# Exploring an antibody's interface with a bacterial DUF1905 protein

The target is a bacterial DUF1905 domain-containing protein: MLELGFEAEVIYWRGPAPFFYAPVPAEHAGDIRRVSKLVSYGWGMIPVTATIGGVAFYTALFPKDDTYLLPLKADVRRKSNVTVGDVISIEMKIQSARA

The starting binder is an antibody Fv: VH: QVQLVQSGAEVKKPGASVKVSCKASGYTFTDYWINWMRQAPGQGLEWMGWINPYNGATTYADKFQGRVTFTLDTSISTAYMELSRLRSDDTAVYYCARDPKSPEEGRGYWGQGTLVTVSS VL: DVVMTQSPLSLPVTLGQPASISCRSSQSDDDDADYLLLHWYLQKPGQSPQLLIYLISNRGSGVPDRFSGSGSGTDFTLKISRVEAEDVGVYYCMQNTRGLLTFGQGTKLEIK

Here is the predicted structure of the unmutated complex.
Amino acid sequence: MLELGFEAEVIYWRGPAPFFYAPVPAEHAGDIRRVSKLVSYGWGMIPVTATIGGVAFYTALFPKDDTYLLPLKADVRRKSNVTVGDVISIEMKIQSARA
Amino acid sequence: QVQLVQSGAEVKKPGASVKVSCKASGYTFTDYWINWMRQAPGQGLEWMGWINPYNGATTYADKFQGRVTFTLDTSISTAYMELSRLRSDDTAVYYCARDPKSPEEGRGYWGQGTLVTVSS
Amino acid sequence: DVVMTQSPLSLPVTLGQPASISCRSSQSDDDDADYLLLHWYLQKPGQSPQLLIYLISNRGSGVPDRFSGSGSGTDFTLKISRVEAEDVGVYYCMQNTRGLLTFGQGTKLEIK
């Protein structure tokens, strides 16, 4: 299990939906990459539980640009009142899925 | 260069088991997951599951749960798929494929396929 | 499980003409959906499948620019601007949702 907190500026990236992402700061990328072999469900995707402004949600990190992007689905953005350009505080937990 | 080489064709009777091998070369075997697919004659591709060679963790597609087992021999960079209680509709070409490290990896690597024929 | 539905299943095309193949996912862009990591594969006669398009619209290594992918939500399209003889084979869309992979039924492209 890996737990981390960070701030990120919400970006728009025309990749896969939901298109809005919080980039994980580069200083954390190495720790996430080290656990990736144990926790990924394939293609380098990392399942996570995250909390933004008291809103908890489950998603997967997308590996990009030697770090990771945390996707922000529309429901999460609405409930946490988040939009592109906002600097937000994120708490994130990474743990293995169990059989 | 990355290469996945599978074992040769097999003919089996109903009720038997088959074990297909997939030997990897040209990369660090434990860095990439291995997927298994099959394709019945004239039919589409069907995903069977994956194995993580780093820790041996597996996921099996629901259809094959209880009949398929993925194993490894990391000393020879080889993955195995064993399918038990074979039926005639298990006749198919079985493929291994290396999972990418990122969804943006623009290359895929598949084994050549292994024909398994199940007949009485 | 996510179901991927391709259309058409058989696609006879005149050499040099365009072709279009659609793929629809049973998973929607609702609150509980993960991303659709949507790829296209081509299986030429007698060969293993090969990656053609990754992440909806990006061409795989060595794939000619006459191939393009598009789509969003549940609806995705592969287009070939001008079909060549080497394009014959079966095209599959494939998705990865939380490590569970699903293929479409396949679209057999033939030159008529």

Antibody residues carry H: for the heavy chain or L: for the light chain, and target residues have no prefix. Numbering runs sequentially along each chain.

The site includes a loop from S40 to M45, strands bearing F19, Y58, T59 and F62, and charged residues such as K37 and K73. Initially, CDR-H3 and the light chain surround W43, CDR-L1 lies against the strands, and CDR-H2 meets K37 and L38. All structures and binding outcomes here are computed, not measured.

## Step 1: L:D29Y/L:L55R

L:D29 in CDR-L1 grazes A17, while L:L55 in CDR-L2 rests against F62. Judged against the starting design, the pair confers diminished predicted binding.

The tyrosine finds no stable partner, and the arginine exchanges F62 for a hydrogen bond to A17's backbone. The antibody shifts, and H:P100 loses its backbone bond to W43. Either lost contact could contribute.

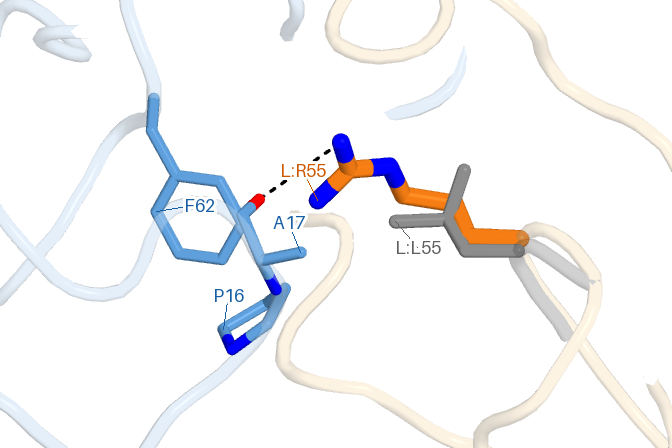
L:L55R near P16, A17 and F62, with the old binder overlaid on the new pose (old side chain gray, new orange, target residues blue). Throughout, dashed lines are the polar contacts of just the one model drawn; a bond that most other predictions lack is treated as absent in the text.

## Step 2: L:Y35D/L:L55I/L:G99A

L:Y35 in CDR-L1 nestles among residues including Y21, M45, F62 and P71. L:L55 touches F62, and L:G99 skims Y41. It seems from the prediction that this variant binds less strongly than the current lead.

The antibody cannot be placed reliably, so its new contacts are unknown. Putting a charge into a hydrophobic patch in place of an aromatic ring is a plausible cause.

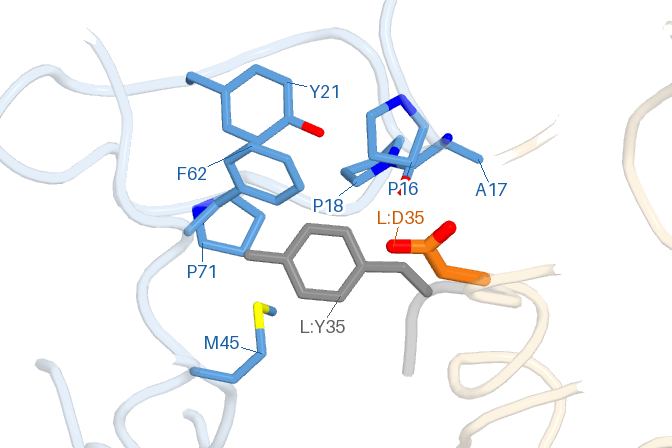
L:Y35D overlaid on the earlier pose, near Y21, M45, F62 and P71.

## Step 3: H:P100Y/L:D31F

H:P100 in CDR-H3 holds W43 through packing and a backbone hydrogen bond, while L:D31 just reaches K73. As a result of these mutations, predicted affinity is lost.

The tyrosine keeps both interactions and adds a backbone bond to G44, but the phenylalanine has no lasting contact. Losing proline's rigidity or exposing a hydrophobic ring may outweigh the added bond.

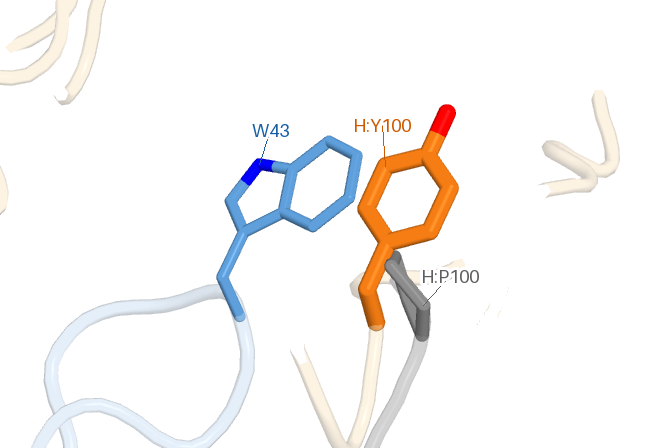
H:P100Y beside W43.

## Step 4: H:P100V/L:R98W

H:P100 sits against W43, and L:R98 in CDR-L3 lies along Y41 and Y58. The variant's modelled affinity decreases.

Valine preserves the W43 contacts. Tryptophan touches Y58 and T59 but leaves Y41 as the antibody shifts, suggesting that a rigid ring fits these tyrosines less readily than a flexible chain.

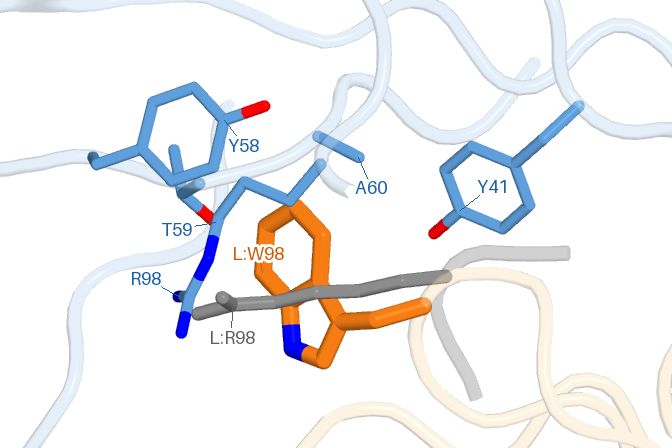
L:R98W near Y41, Y58 and T59.

## Step 5: H:P103Y/L:L55V

H:P103 in CDR-H3 contacts W43, M45, F62 and P63, sharing F62 with L:L55. When it comes to this pair, predicted binding gets worse.

Valine retains F62, but in a shifted pose the tyrosine touches only W13 and P63. It may be too bulky for proline's niche.

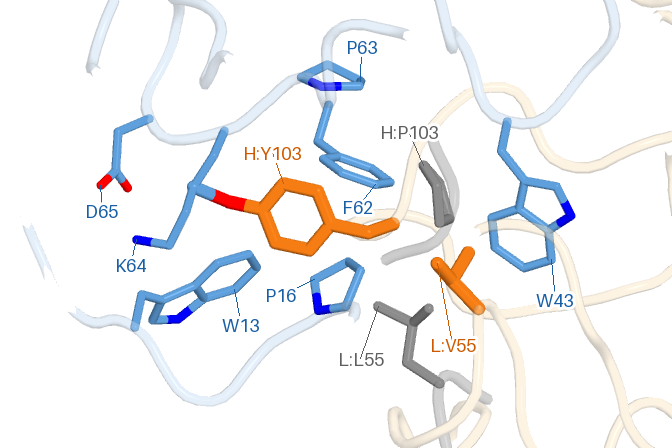
H:P103Y/L:L55V with W13, W43, F62 and P63.

## Step 6: H:D99E/H:E104K

In CDR-H3, H:D99 hydrogen-bonds to W43, while H:E104 touches F62 and forms a salt bridge with K64. The prediction flags an affinity gain, and this variant becomes the current lead.

The longer glutamate leans on G42 and still bonds to W43, whereas the lysine only brushes D65. The antibody resettles, with H:W33 bonding to S40's backbone and L:N58 meeting P16. Positive charge may suit the acidic D65 and D66, though neither mutation is tested alone.

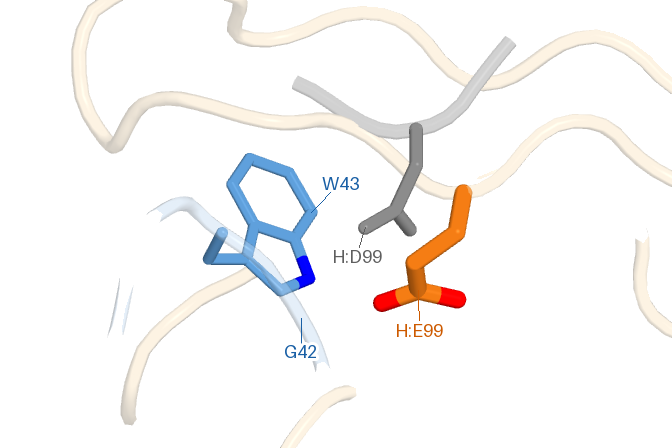
H:D99E beside G42 and W43.

## Step 7: H:P103N/L:D30E/L:A33S

H:P103 now rests on F62 and P63. In CDR-L1, L:D30 grazes K73 and D75, and L:A33 skims F19, T59, P71 and K73. Against the current lead, the trio confers weaker computed binding.

Asparagine bonds to P63's backbone and serine to T59, but glutamate sits close to the negatively charged D75, and H:W50 leaves G42. Repulsion may outweigh the new hydrogen bonds.

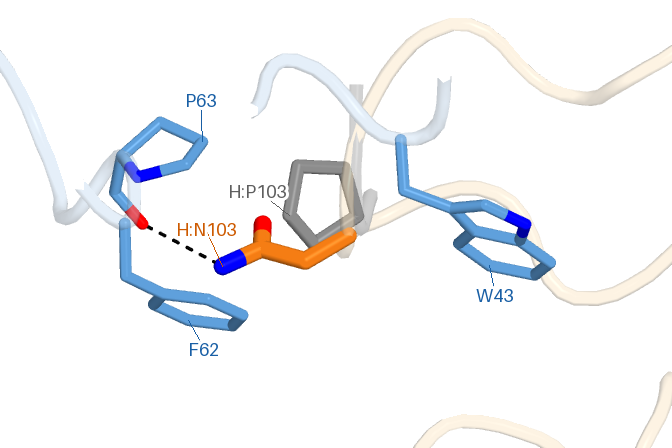
H:P103N near W43, F62 and P63.

## Step 8: L:A33P/L:D34S/L:R98Q

L:A33 makes only glancing contacts, L:D34 has no stable partner, and L:R98 touches Y58 near the like-charged K73. This variant appears, in the model, to bind more strongly and is carried forward.

Proline settles against F19, serine hydrogen-bonds with Y41, T59 and A60, and glutamine contacts Y41 and Y58. L:D32 also gains a bond to T59. A stiffer, better-anchored CDR-L1 is a likely explanation, perhaps helped by reduced repulsion from K73.

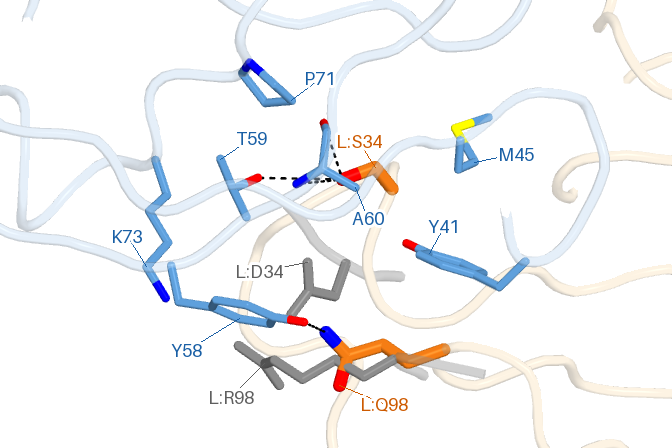
L:D34S/L:R98Q among Y41, Y58, T59, A60 and K73.

## Step 9: H:K101R/L:Y54R/L:N96T

H:K101 pairs backbone to backbone with G44, framework residue L:Y54 flanks W43, and L:N96 in CDR-L3 bonds to Y41's backbone. With these mutations, much predicted affinity is lost.

H:R101 turns to K37, L:R54 still touches W43, and L:T96 contacts Y41 and W43. Both original hydrogen bonds disappear, which probably loosens the grip on the target loop.

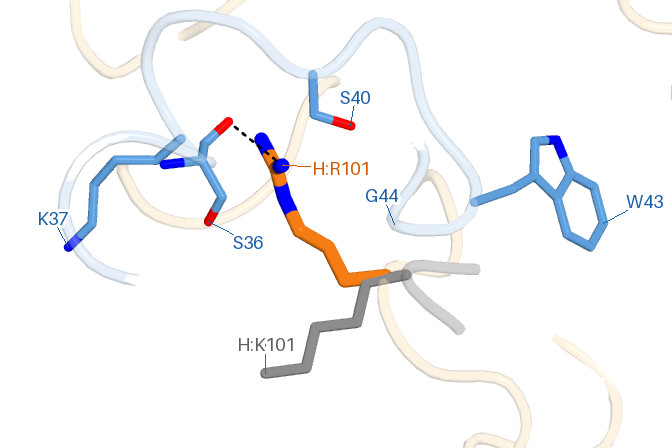
H:K101R near K37, W43 and G44.

## Step 10: H:K101S/H:S102M/L:H39L

H:K101 bonds to G44, H:S102 lightly touches W43 and G44, and L:H39 in CDR-L1 hydrogen-bonds to W43. The variant's expected affinity falls.

Serine preserves the backbone bond and methionine reaches P63. Leucine still touches W43, but its side chain cannot hydrogen-bond, which may contribute to the decline.

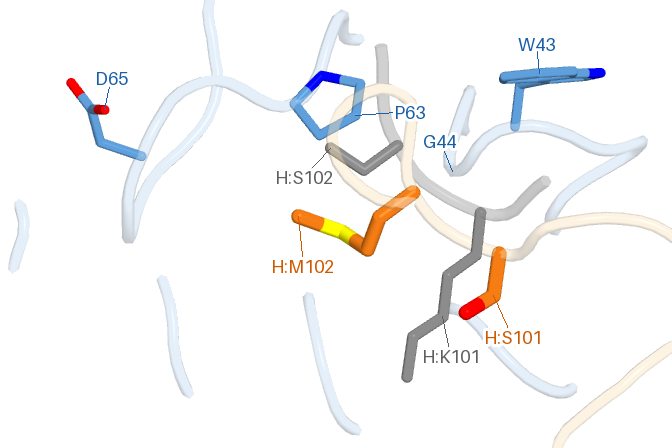
H:K101S/H:S102M with W43, G44 and P63.

## Step 11: H:W33P/L:Q98R

H:W33 in CDR-H1 leans on S40, and L:Q98, reverting here to arginine, touches Y41 and Y58. For this pair, predicted binding gets better, giving a new lead.

Proline makes no steady contact, while arginine keeps both tyrosines and adds a hydrogen bond to Y41. Elsewhere, L:D31 engages K73 and A74. These gains seem to outweigh losing H:E99's bond to W43 and some F62 packing.

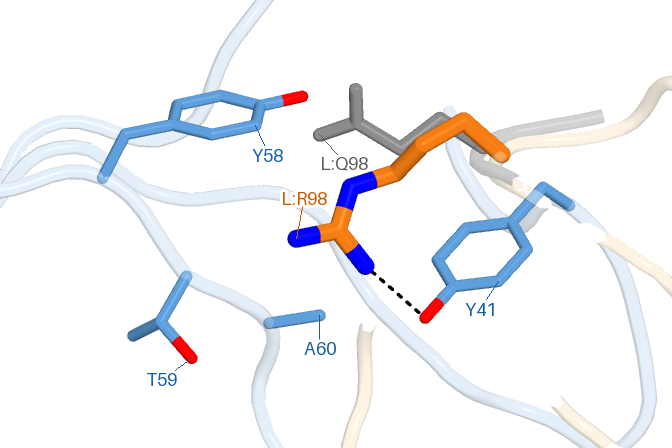
L:Q98R beside Y41 and Y58.

## Step 12: H:G106D/L:P33Y/L:G60A

H:G106 grazes W43, L:P33 now fits among F19, Y21, F62 and P71, and L:G60 has no regular partner. The prediction flags a large affinity loss.

Neither aspartate nor alanine engages the target, and tyrosine touches only M45 and P71. L:D31 loses contacts with K73 and A74, and a salt bridge from H:K104 to D66 breaks. The larger ring may displace CDR-L1.

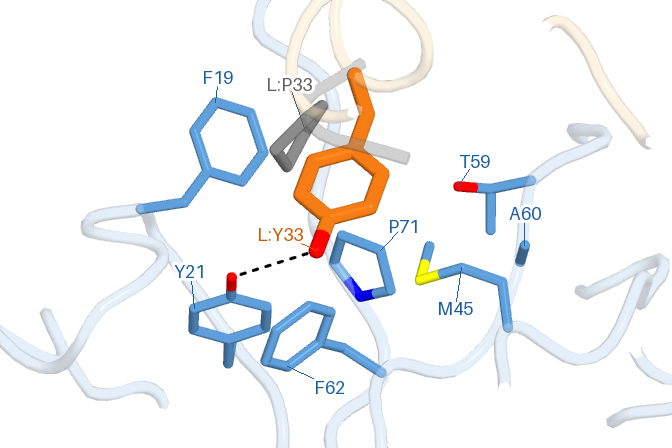
L:P33Y among F19, Y21, M45, F62 and P71.

## Step 13: H:N52F/L:D31W

H:N52 in CDR-H2 bonds to K37's backbone, and L:D31 to the backbones of A74 and D75. Compared with the current lead, the pair confers greatly diminished predicted binding.

Phenylalanine rests on K37 and L38, tryptophan moves to F19, and the D66 salt bridge is lost. Aromatic packing apparently cannot replace the bonds that small polar side chains make to the backbone here.

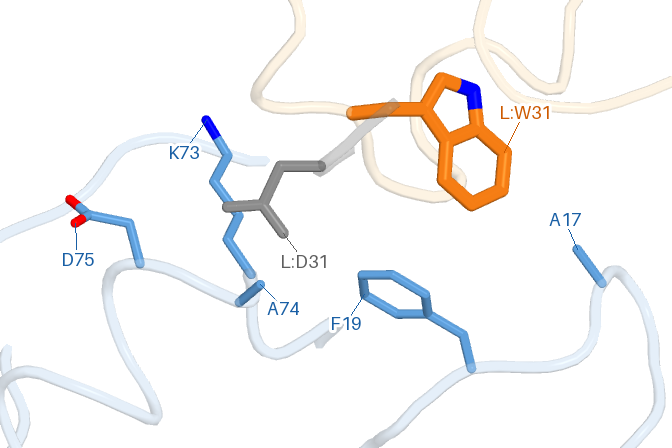
L:D31W near F19, K73, A74 and D75.

## Step 14: L:D32Q/L:R98I

L:D32 bonds to T59 and forms a salt bridge with K73, while L:R98 bonds to Y41. The model suggests that this variant binds far less strongly.

Glutamine merely brushes F19 and K73. Isoleucine contacts Y41, P47, Y58 and T59 without hydrogen bonding, and the antibody shifts. Removing K73's charge partner probably helps unseat CDR-L1.

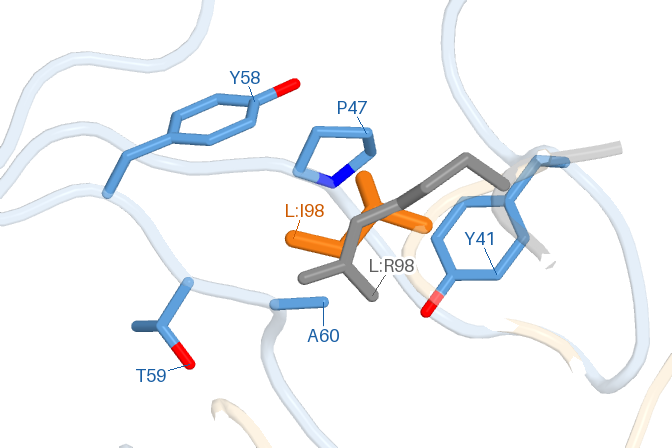
L:R98I with Y41, P47, Y58 and T59.

## Step 15: L:D29W/L:P33V

L:D29 just reaches K73, and L:P33 occupies the aromatic patch around F19. The variant's computed affinity drops sharply.

Tryptophan finds no partner, and valine retains only P71. Contacts made by L:D31 and H:K104 also disappear. Since valine is close to proline in size, proline's shape and backbone constraint may be what matters.

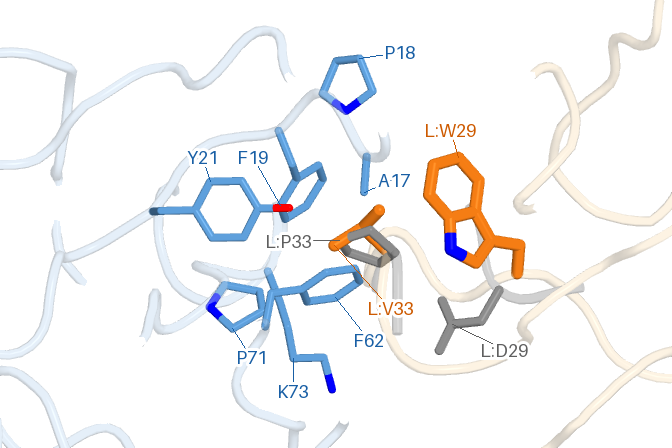
L:D29W/L:P33V near F19, Y21, F62, P71 and K73.

## The resulting design

The best design comes from step 11 and is predicted to bind far better than the start, with a confidently modelled interface. It carries H:W33P/H:D99E/H:E104K/L:A33P/L:D34S.

Its sequence is: VH: QVQLVQSGAEVKKPGASVKVSCKASGYTFTDYPINWMRQAPGQGLEWMGWINPYNGATTYADKFQGRVTFTLDTSISTAYMELSRLRSDDTAVYYCAREPKSPKEGRGYWGQGTLVTVSS VL: DVVMTQSPLSLPVTLGQPASISCRSSQSDDDDPSYLLLHWYLQKPGQSPQLLIYLISNRGSGVPDRFSGSGSGTDFTLKISRVEAEDVGVYYCMQNTRGLLTFGQGTKLEIK

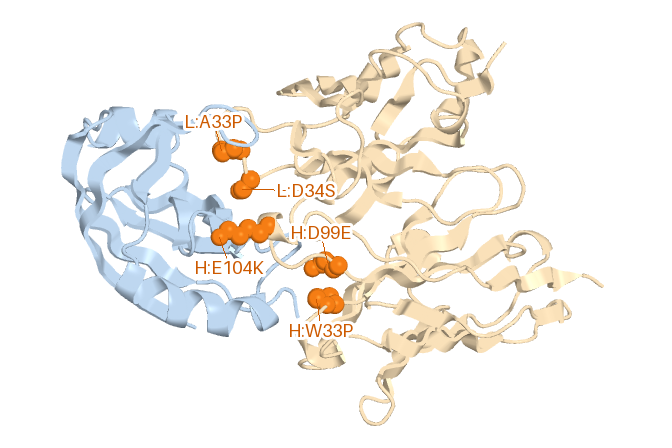
The final complex, with the target pale blue, the binder pale orange and side chains that differ from the start as orange spheres.

## What this target wants

The predictions favor compact CDR-L1 side chains: aspartates at L:31 and L:32 for the K73–D75 stretch, proline at L:33 for the aromatic patch, and serine at L:34 for T59 and A60.

Around Y41 and W43, they favor backbone pairing by H:P100 and H:K101, packing by L:H39 and L:Y54, and hydrogen bonds from H:E99, L:N96 and L:R98. Elsewhere, the favored design places polar H:N52 at K37, compact H:P103 at P63 and positive H:K104 at D66.

Because the mutations come in groups, individual preferences remain inferences. Overall, the predictions argue against bulky aromatics at L:29, L:31 or L:33, replacing the CDR-H3 prolines, crowding D75's side chain with negative charge, and trading hydrogen bonds or salt bridges for hydrophobic bulk.